Researcher: The target is a MoaD/ThiS family protein from Thermoprotei, possibly just one domain of it, and the binder is a nanobody.

Target sequence: MTLIKFYGYYREKIGENSIEVRGAYTLQELLEKLKEELKEKKEILFEDGKLKRNILLAVNDDLVSLDNIAEVYISDKDTVSIMPLPSGG

Starting nanobody: DVQLVESGGGSVQAGGSLRLSCAASGRTGSISIMAWFRQAPGKEREFVVAIYVRRGGTSYADSVKGRFTISVDNAKDTVYLQMNSLKPEDTAVYYCAAFSFSSGKYGGRLYWGLGTQVTVSS

Predicted complex (target, then binder):
Amino acid sequence: MTLIKFYGYYREKIGENSIEVRGAYTLQELLEKLKEELKEKKEILFEDGKLKRNILLAVNDDLVSLDNIAEVYISDKDTVSIMPLPSGG
Amino acid sequence: DVQLVESGGGSVQAGGSLRLSCAASGRTGSISIMAWFRQAPGKEREFVVAIYVRRGGTSYADSVKGRFTISVDNAKDTVYLQMNSLKPEDTAVYYCAAFSFSSGKYGGRLYWGLGTQVTVSS
Repeated sequence: MTLIKFYGYYREKIGENSIEVRGAYTLQELLEKLKEELKEKKEILFEDGKLKRNILLAVNDDLVSLDNIAEVYISDKDTVSIMPLPSGG
Repeated sequence: DVQLVESGGGSVQAGGSLRLSCAASGRTGSISIMAWFRQAPGKEREFVVAIYVRRGGTSYADSVKGRFTISVDNAKDTVYLQMNSLKPEDTAVYYCAAFSFSSGKYGGRLYWGLGTQVTVSS
């Protein structure tokens, strides 16, 4: 299972420190499964079916552009971090 | 590579103030965002504040808004965290983090410091 950790605003609004997701091979697949797990809370992270642009996304210590999520492969030992971007930037 | 060194931690009574510093060295020109995280004993690491080091845009955790202020000195590649009105709940190891977009597996990398202890007693 891949571990998804939430920080700051996202942790507070989702009400979970982390969620485990199974069966994803790419970051895009992982985020689609996360959307399903969040149900009504998915709008905290997603807008029009896409991850909000104010999110910093990392796989372990590697930062990932939101435009490249389909090209990022993950394993069941990886940790994916969802963090807020600073405002005004 | 980027190296981050925190300083300024210590012990203070509730209501007191501390100022943390994080000096970045190495390939610092690619750092876009610097941040502070903290981890209390037995808890998960949590976000405190981040700043765009050139533009100055910030984001604070709700628990520290109005009490903590981040600032940057780009000439020294150093960020500061001014912590006022400290509470026992602020007791944690404070970690500096840097977000770089010129290295790493996918063109970006997150760097961490070793942390500095802040202890706030009643």

Where does it sit?

Modeller: The structures and outcomes here all come from computation, not experiment. Numbering runs sequentially along each chain, with no antibody scheme. The nanobody's CDR2 lies along the target's tail around P86, while CDR3 covers the target's hydrophobic L56, L63 and M83 and acidic D61 and D62. The framework meets target Y7.

Researcher: Taking swaps in the nanobody against the reference, our best design so far, what is the expected outcome of R55Q with G104N?

Modeller: Probably unchanged binding, so neither is kept. Position 55 in CDR2 has no steady target contact either way. Position 104 in CDR3 loses a faint touch on target D62, and the binder's K105 loses its backbone hydrogen bond and packing there, apparently at little cost.

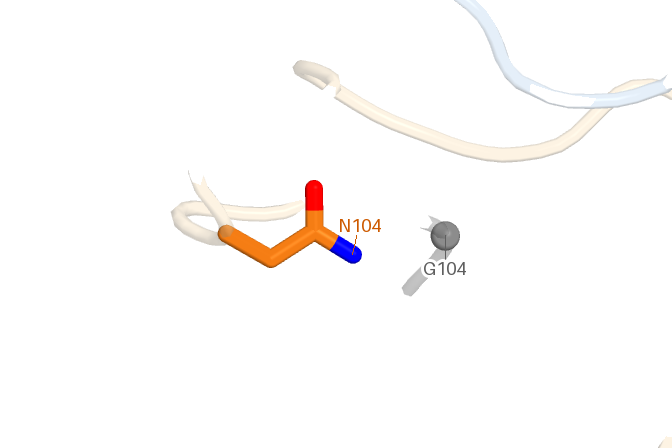
G104N, with no target residue near enough to draw; close-ups show old side chains in gray, new ones in orange and target residues in blue. The close-ups each come from a single predicted structure, whose polar contacts are dashed; the text counts only contacts that most of the models share.

Researcher: If T58W and Y106G were made, would binding suffer?

Modeller: No, it is predicted to improve, and this mutant becomes the reference. In CDR2, W58 keeps the backbone hydrogen bond to target S87 and adds packing on G88 and G89. Glycines leave their backbone exposed, which may suit a flat ring. In CDR3, G106 gives up the tyrosine's packing on target D62, V64 and V72, and some packing on P84, L85 and P86 fades elsewhere. The tryptophan plausibly outweighs those losses, but the swaps aren't separated.

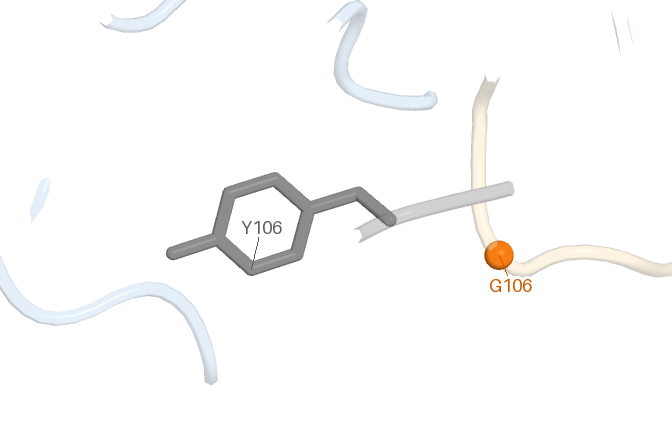
Y106G, with no target residue close enough to show.

Researcher: Evaluate I33Q, F99L, F101A and G108I together.

Modeller: Predicted affinity falls sharply, and no reliable complex emerges. In the reference, CDR1's I33 and CDR3's F99 and F101 together cover target L56, L63, M83 and P86, while G108 bonds backbone to backbone with L63. Polar or smaller replacements probably strip that hydrophobic cover, and isoleucine may crowd the backbone pairing.

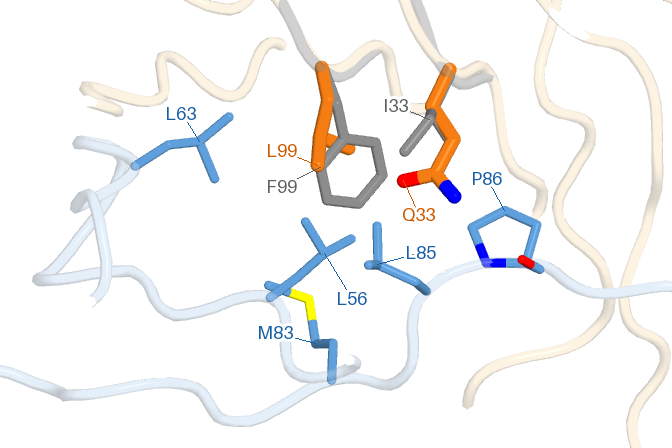
I33Q and F99L overlaid on the reference pose, near target L56, L63, M83 and P86.

Researcher: Does the A50L, I51P mutant bind more tightly or more loosely?

Modeller: Far more loosely, by prediction, with its placement left uncertain. Both original CDR2 residues only graze target P86, so lost contacts explain little. Proline removes a backbone NH and may distort the strand leading into the loop.

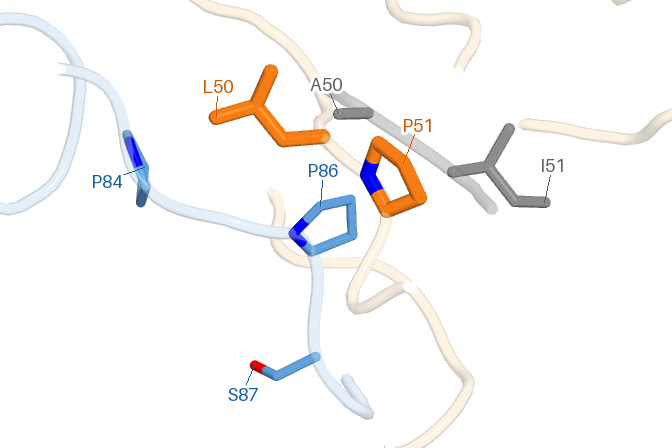
A50L and I51P on the reference pose, beside target P84, P86 and S87.

Researcher: State whether I51V with G57T is favourable.

Modeller: Strongly unfavourable in the model. V51 brushes target P86 as isoleucine did. T57, also in CDR2, packs against target P86, S87 and G88, where glycine made only light contact, and the binder's F47 gains packing on target Y7. These gains don't explain the drop, though a branched residue might strain the loop at 57.

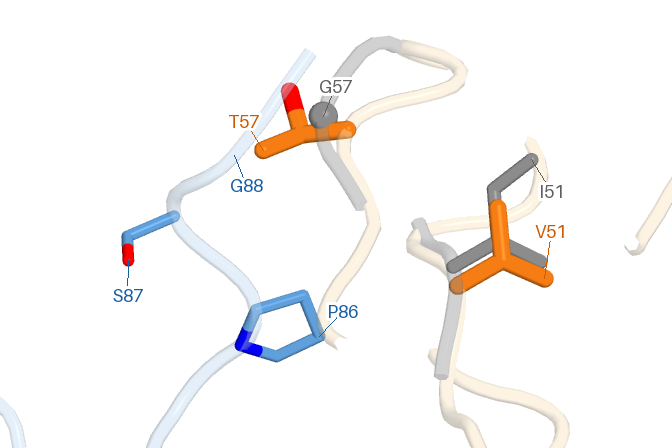
G57T and I51V next to target P86, S87 and G88.

Researcher: What do you expect from Y52D, S59P, G107S and L110M?

Modeller: Probably much weaker binding, and the model cannot settle on a pose. Y52 rested on target P86, a nonpolar ring that offers aspartate little. L110 in CDR3 packed against target D61 and bonded to its backbone. S59 and G107 had only light contacts, but their replacements could restrict the backbone. No single swap can be blamed.

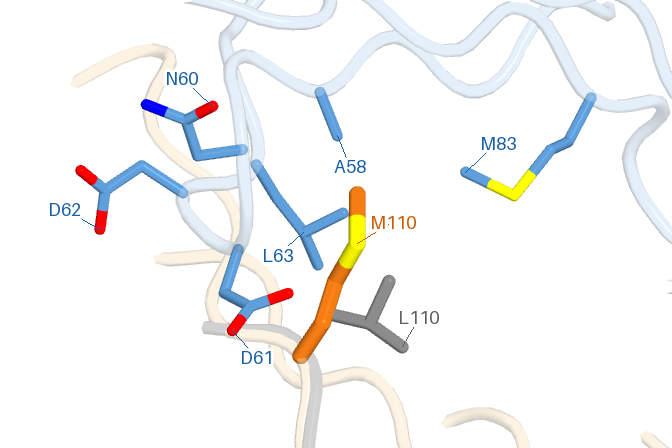
L110M superimposed on the reference pose, near target A58, D61, L63 and M83.

Researcher: Would binding suffer with I33M, Y52I, W58N and R109N?

Modeller: Yes, severely, according to the prediction, which yields no trustworthy arrangement. Asparagine can replace neither W58's broad face on target G88 and G89 nor the charge behind CDR3 R109's salt bridge to target D62. The other swaps stay hydrophobic but reshape the cover over target P86.

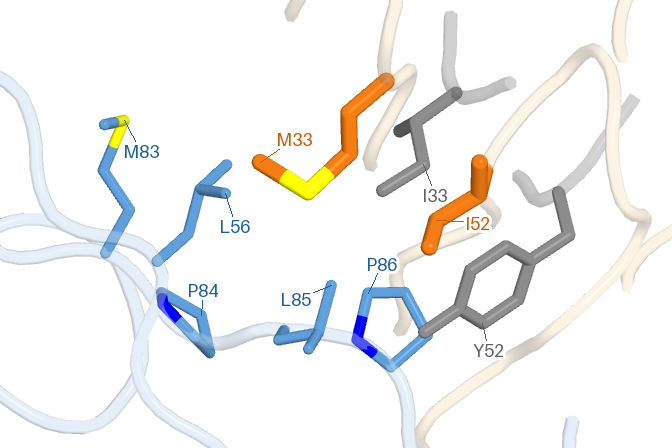
I33M and Y52I near target L56, L85 and P86.

Researcher: Evaluate I33M, F99Y, G108D and R109L.

Modeller: Computed affinity drops steeply, and the docking is unresolved. The salt bridge partner for target D62 goes, while D108 adds negative charge near that acidic stretch. Y99 brings a hydroxyl to where phenylalanine met target L56, L63 and M83. Any of these could contribute, as could the change of shape at 33.

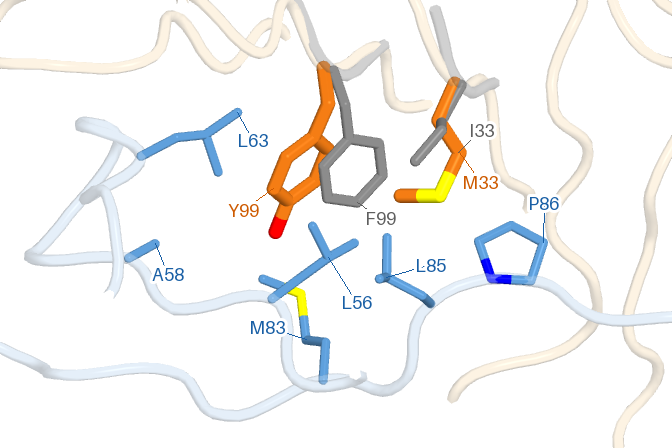
F99Y and I33M laid over the reference pose, with target L56, L63, M83 and P86.

Researcher: Is binding tighter or looser with Y52A, W58T, S100A and G107D?

Modeller: Much looser is the prediction, with no dependable binding geometry. Both aromatic rings that lay along the target's tail, from P86 to G89, are removed, which seems a likely cause. S100 and G107 only skimmed target L63, with G107 also near S65, although aspartate there may be unwelcome so close to the target's acids.

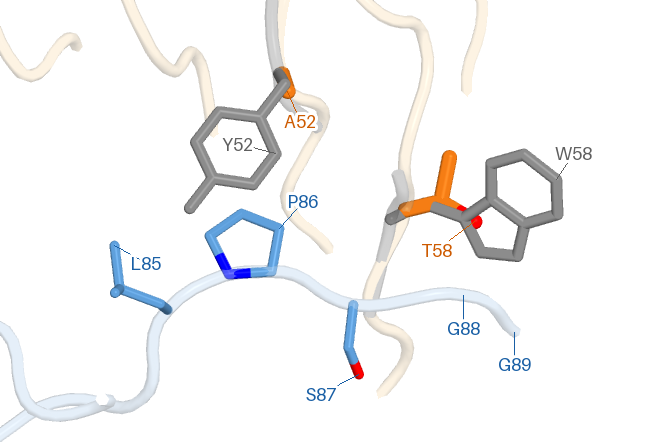
W58T and Y52A placed on the reference pose, along target L85 to G89.

Researcher: Is L110I favourable or unfavourable?

Modeller: It is predicted to be favourable, and becomes the reference. I110 keeps the backbone hydrogen bond and packing with target D61 and also reaches L63. Isoleucine branches nearer the backbone than leucine, which seems to fit this edge of the hydrophobic patch. The binder's K105 also gains a backbone hydrogen bond to target N68.

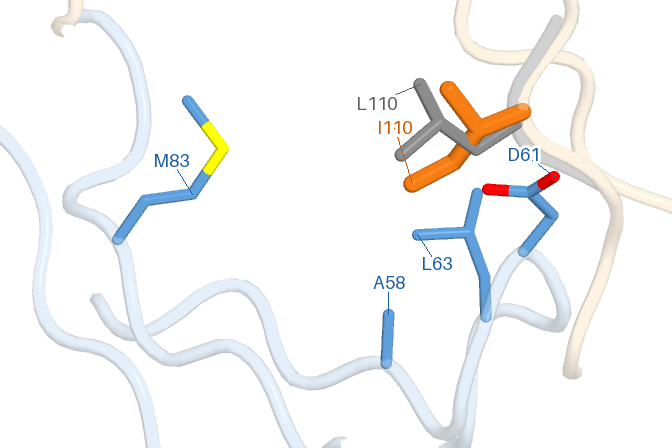
L110I among target A58, D61, L63 and M83.

Researcher: What is the expected outcome of G57W with I110L?

Modeller: Probably greatly diminished binding. Returning to leucine gives up the packing on target L63, undoing the previous gain. W57, for all its bulk, makes only glancing contact with target P86, G88 and G89, so it may disturb the loop while offering little in return.

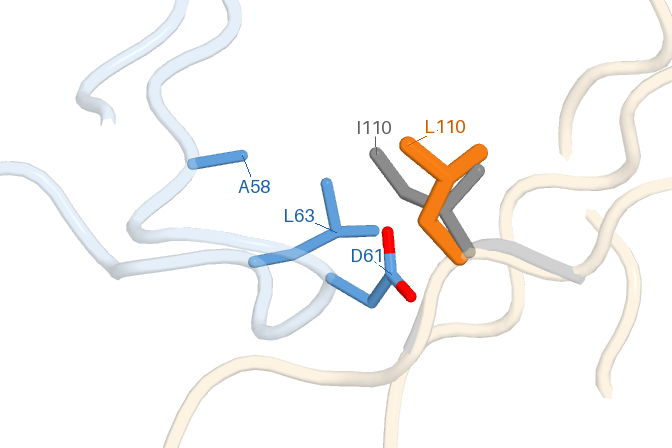
I110L beside target A58, D61 and L63.

Researcher: Would S100A alone hurt binding?

Modeller: No, it is expected to hold steady, and the reference stays. Serine and alanine both just brush target L63, so the hydroxyl appears dispensable.

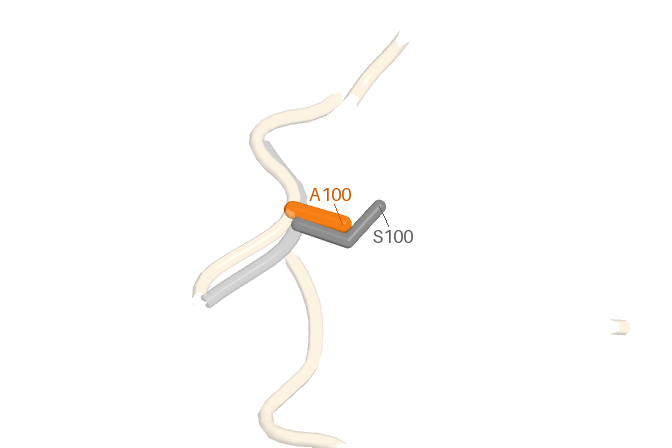
S100A, with no target residue within drawing range.

Researcher: Evaluate Y52S with W58T.

Modeller: Modelled affinity decreases greatly, and no convincing pose is found. Y52 packed on target P86, while W58 covered G88 and G89 and bonded to the backbone of S87 and G88. Two small polar side chains probably leave the tail with too little to lie against.

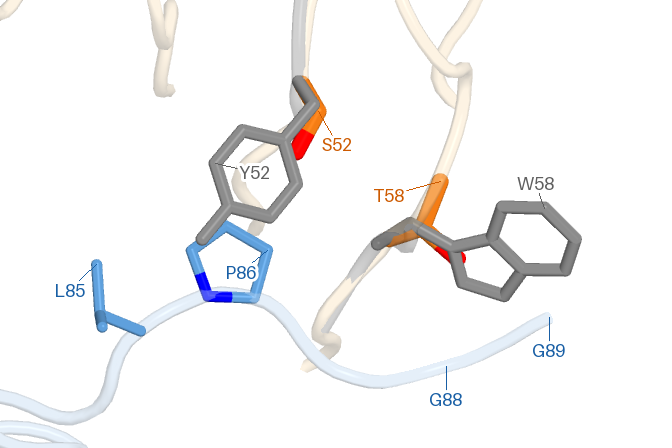
W58T and Y52S set on the reference pose, near target L85, P86, G88 and G89.

Researcher: Tighter or looser with A50E, Y52H, S100D and G108L?

Modeller: Far looser in the prediction, and the nanobody sits differently. E50 and H52 leave target P86 for L63 and D62 respectively, with H52 forming a hydrogen bond. D100 has no stable contact, and L108 packs on target M83 in place of glycine's backbone bond to L63. The new contacts apparently cannot replace the original arrangement.

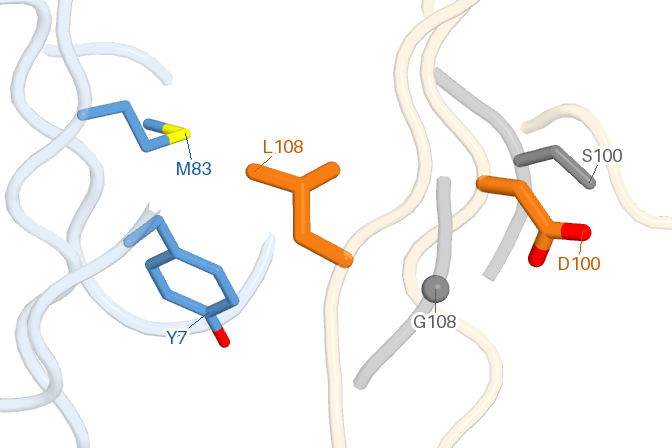
G108L and S100D near target Y7 and M83, with the old binder laid onto the new pose.

Researcher: State whether Y52M, G57A, S100A and S102Y are favourable together.

Modeller: Favourable, as computed, and all four enter the reference. Flexible, nonpolar M52 packs on target L85 as well as P86, and A57's methyl settles against S87. That comes despite W58 losing its bond to target S87 and F101 its packing on L56. A100 looked neutral alone and Y102 in CDR3 has no lasting contact, so the CDR2 pair is the likelier source, though unproven.

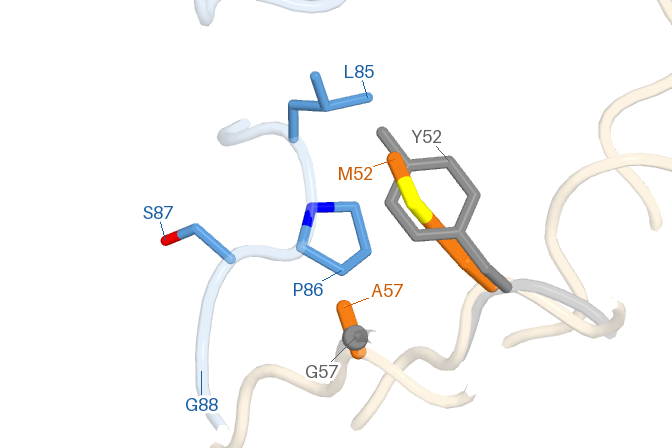
G57A and Y52M along target L85, P86, S87 and G88.

Researcher: What do you expect from A57G, W58T, K105D and G107T?

Modeller: Probably diminished binding, so the reference stands. G57 loses the packing on target S87, and T58 loses both the backbone bond to G88 and the cover over G88 and G89. D105 gains a backbone hydrogen bond to target S65 and T107 packs there, but these seemingly don't make up for the looser hold on the tail.

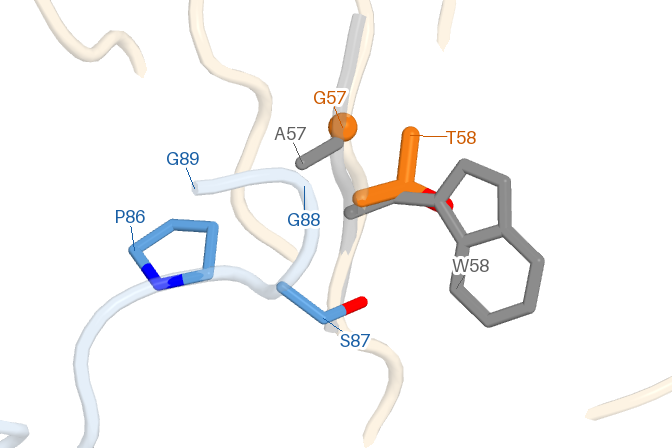
W58T and A57G beside target P86, S87, G88 and G89.

Researcher: Which design is best overall?

Modeller: The one carrying Y52M, G57A, T58W, S100A, S102Y, Y106G and L110I. It is predicted to bind far better than the start, with a confidently modelled interface.

Final nanobody: DVQLVESGGGSVQAGGSLRLSCAASGRTGSISIMAWFRQAPGKEREFVVAIMVRRGAWSYADSVKGRFTISVDNAKDTVYLQMNSLKPEDTAVYYCAAFAFYSGKGGGRIYWGLGTQVTVSS

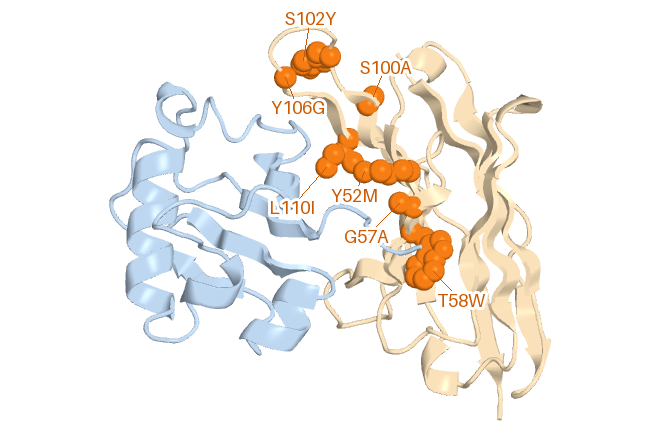
The final complex, with the target pale blue, the binder pale orange and side chains changed from the start as orange spheres.

Researcher: What does this target want from a binder?

Modeller: The predictions favour nonpolar cover along the target's tail, from L85 to G89: methionine at binder position 52, small alanine at 57 and tryptophan at 58. Over the target's L56, L63 and M83, they favour keeping I33, F99 and F101, with isoleucine at 110, the one gain shown by a lone swap. The binder's G108 and I110 pair with the target's backbone, R109 supplies positive charge for target D62, and framework F37 and F47 cover target Y7.

They disfavour small polar residues at 52 and 58, branched or bulky ones at 57 and 108, proline in CDR2, and acids facing the target's D61 and D62. Those cautions come from combined swaps, so each is an inference.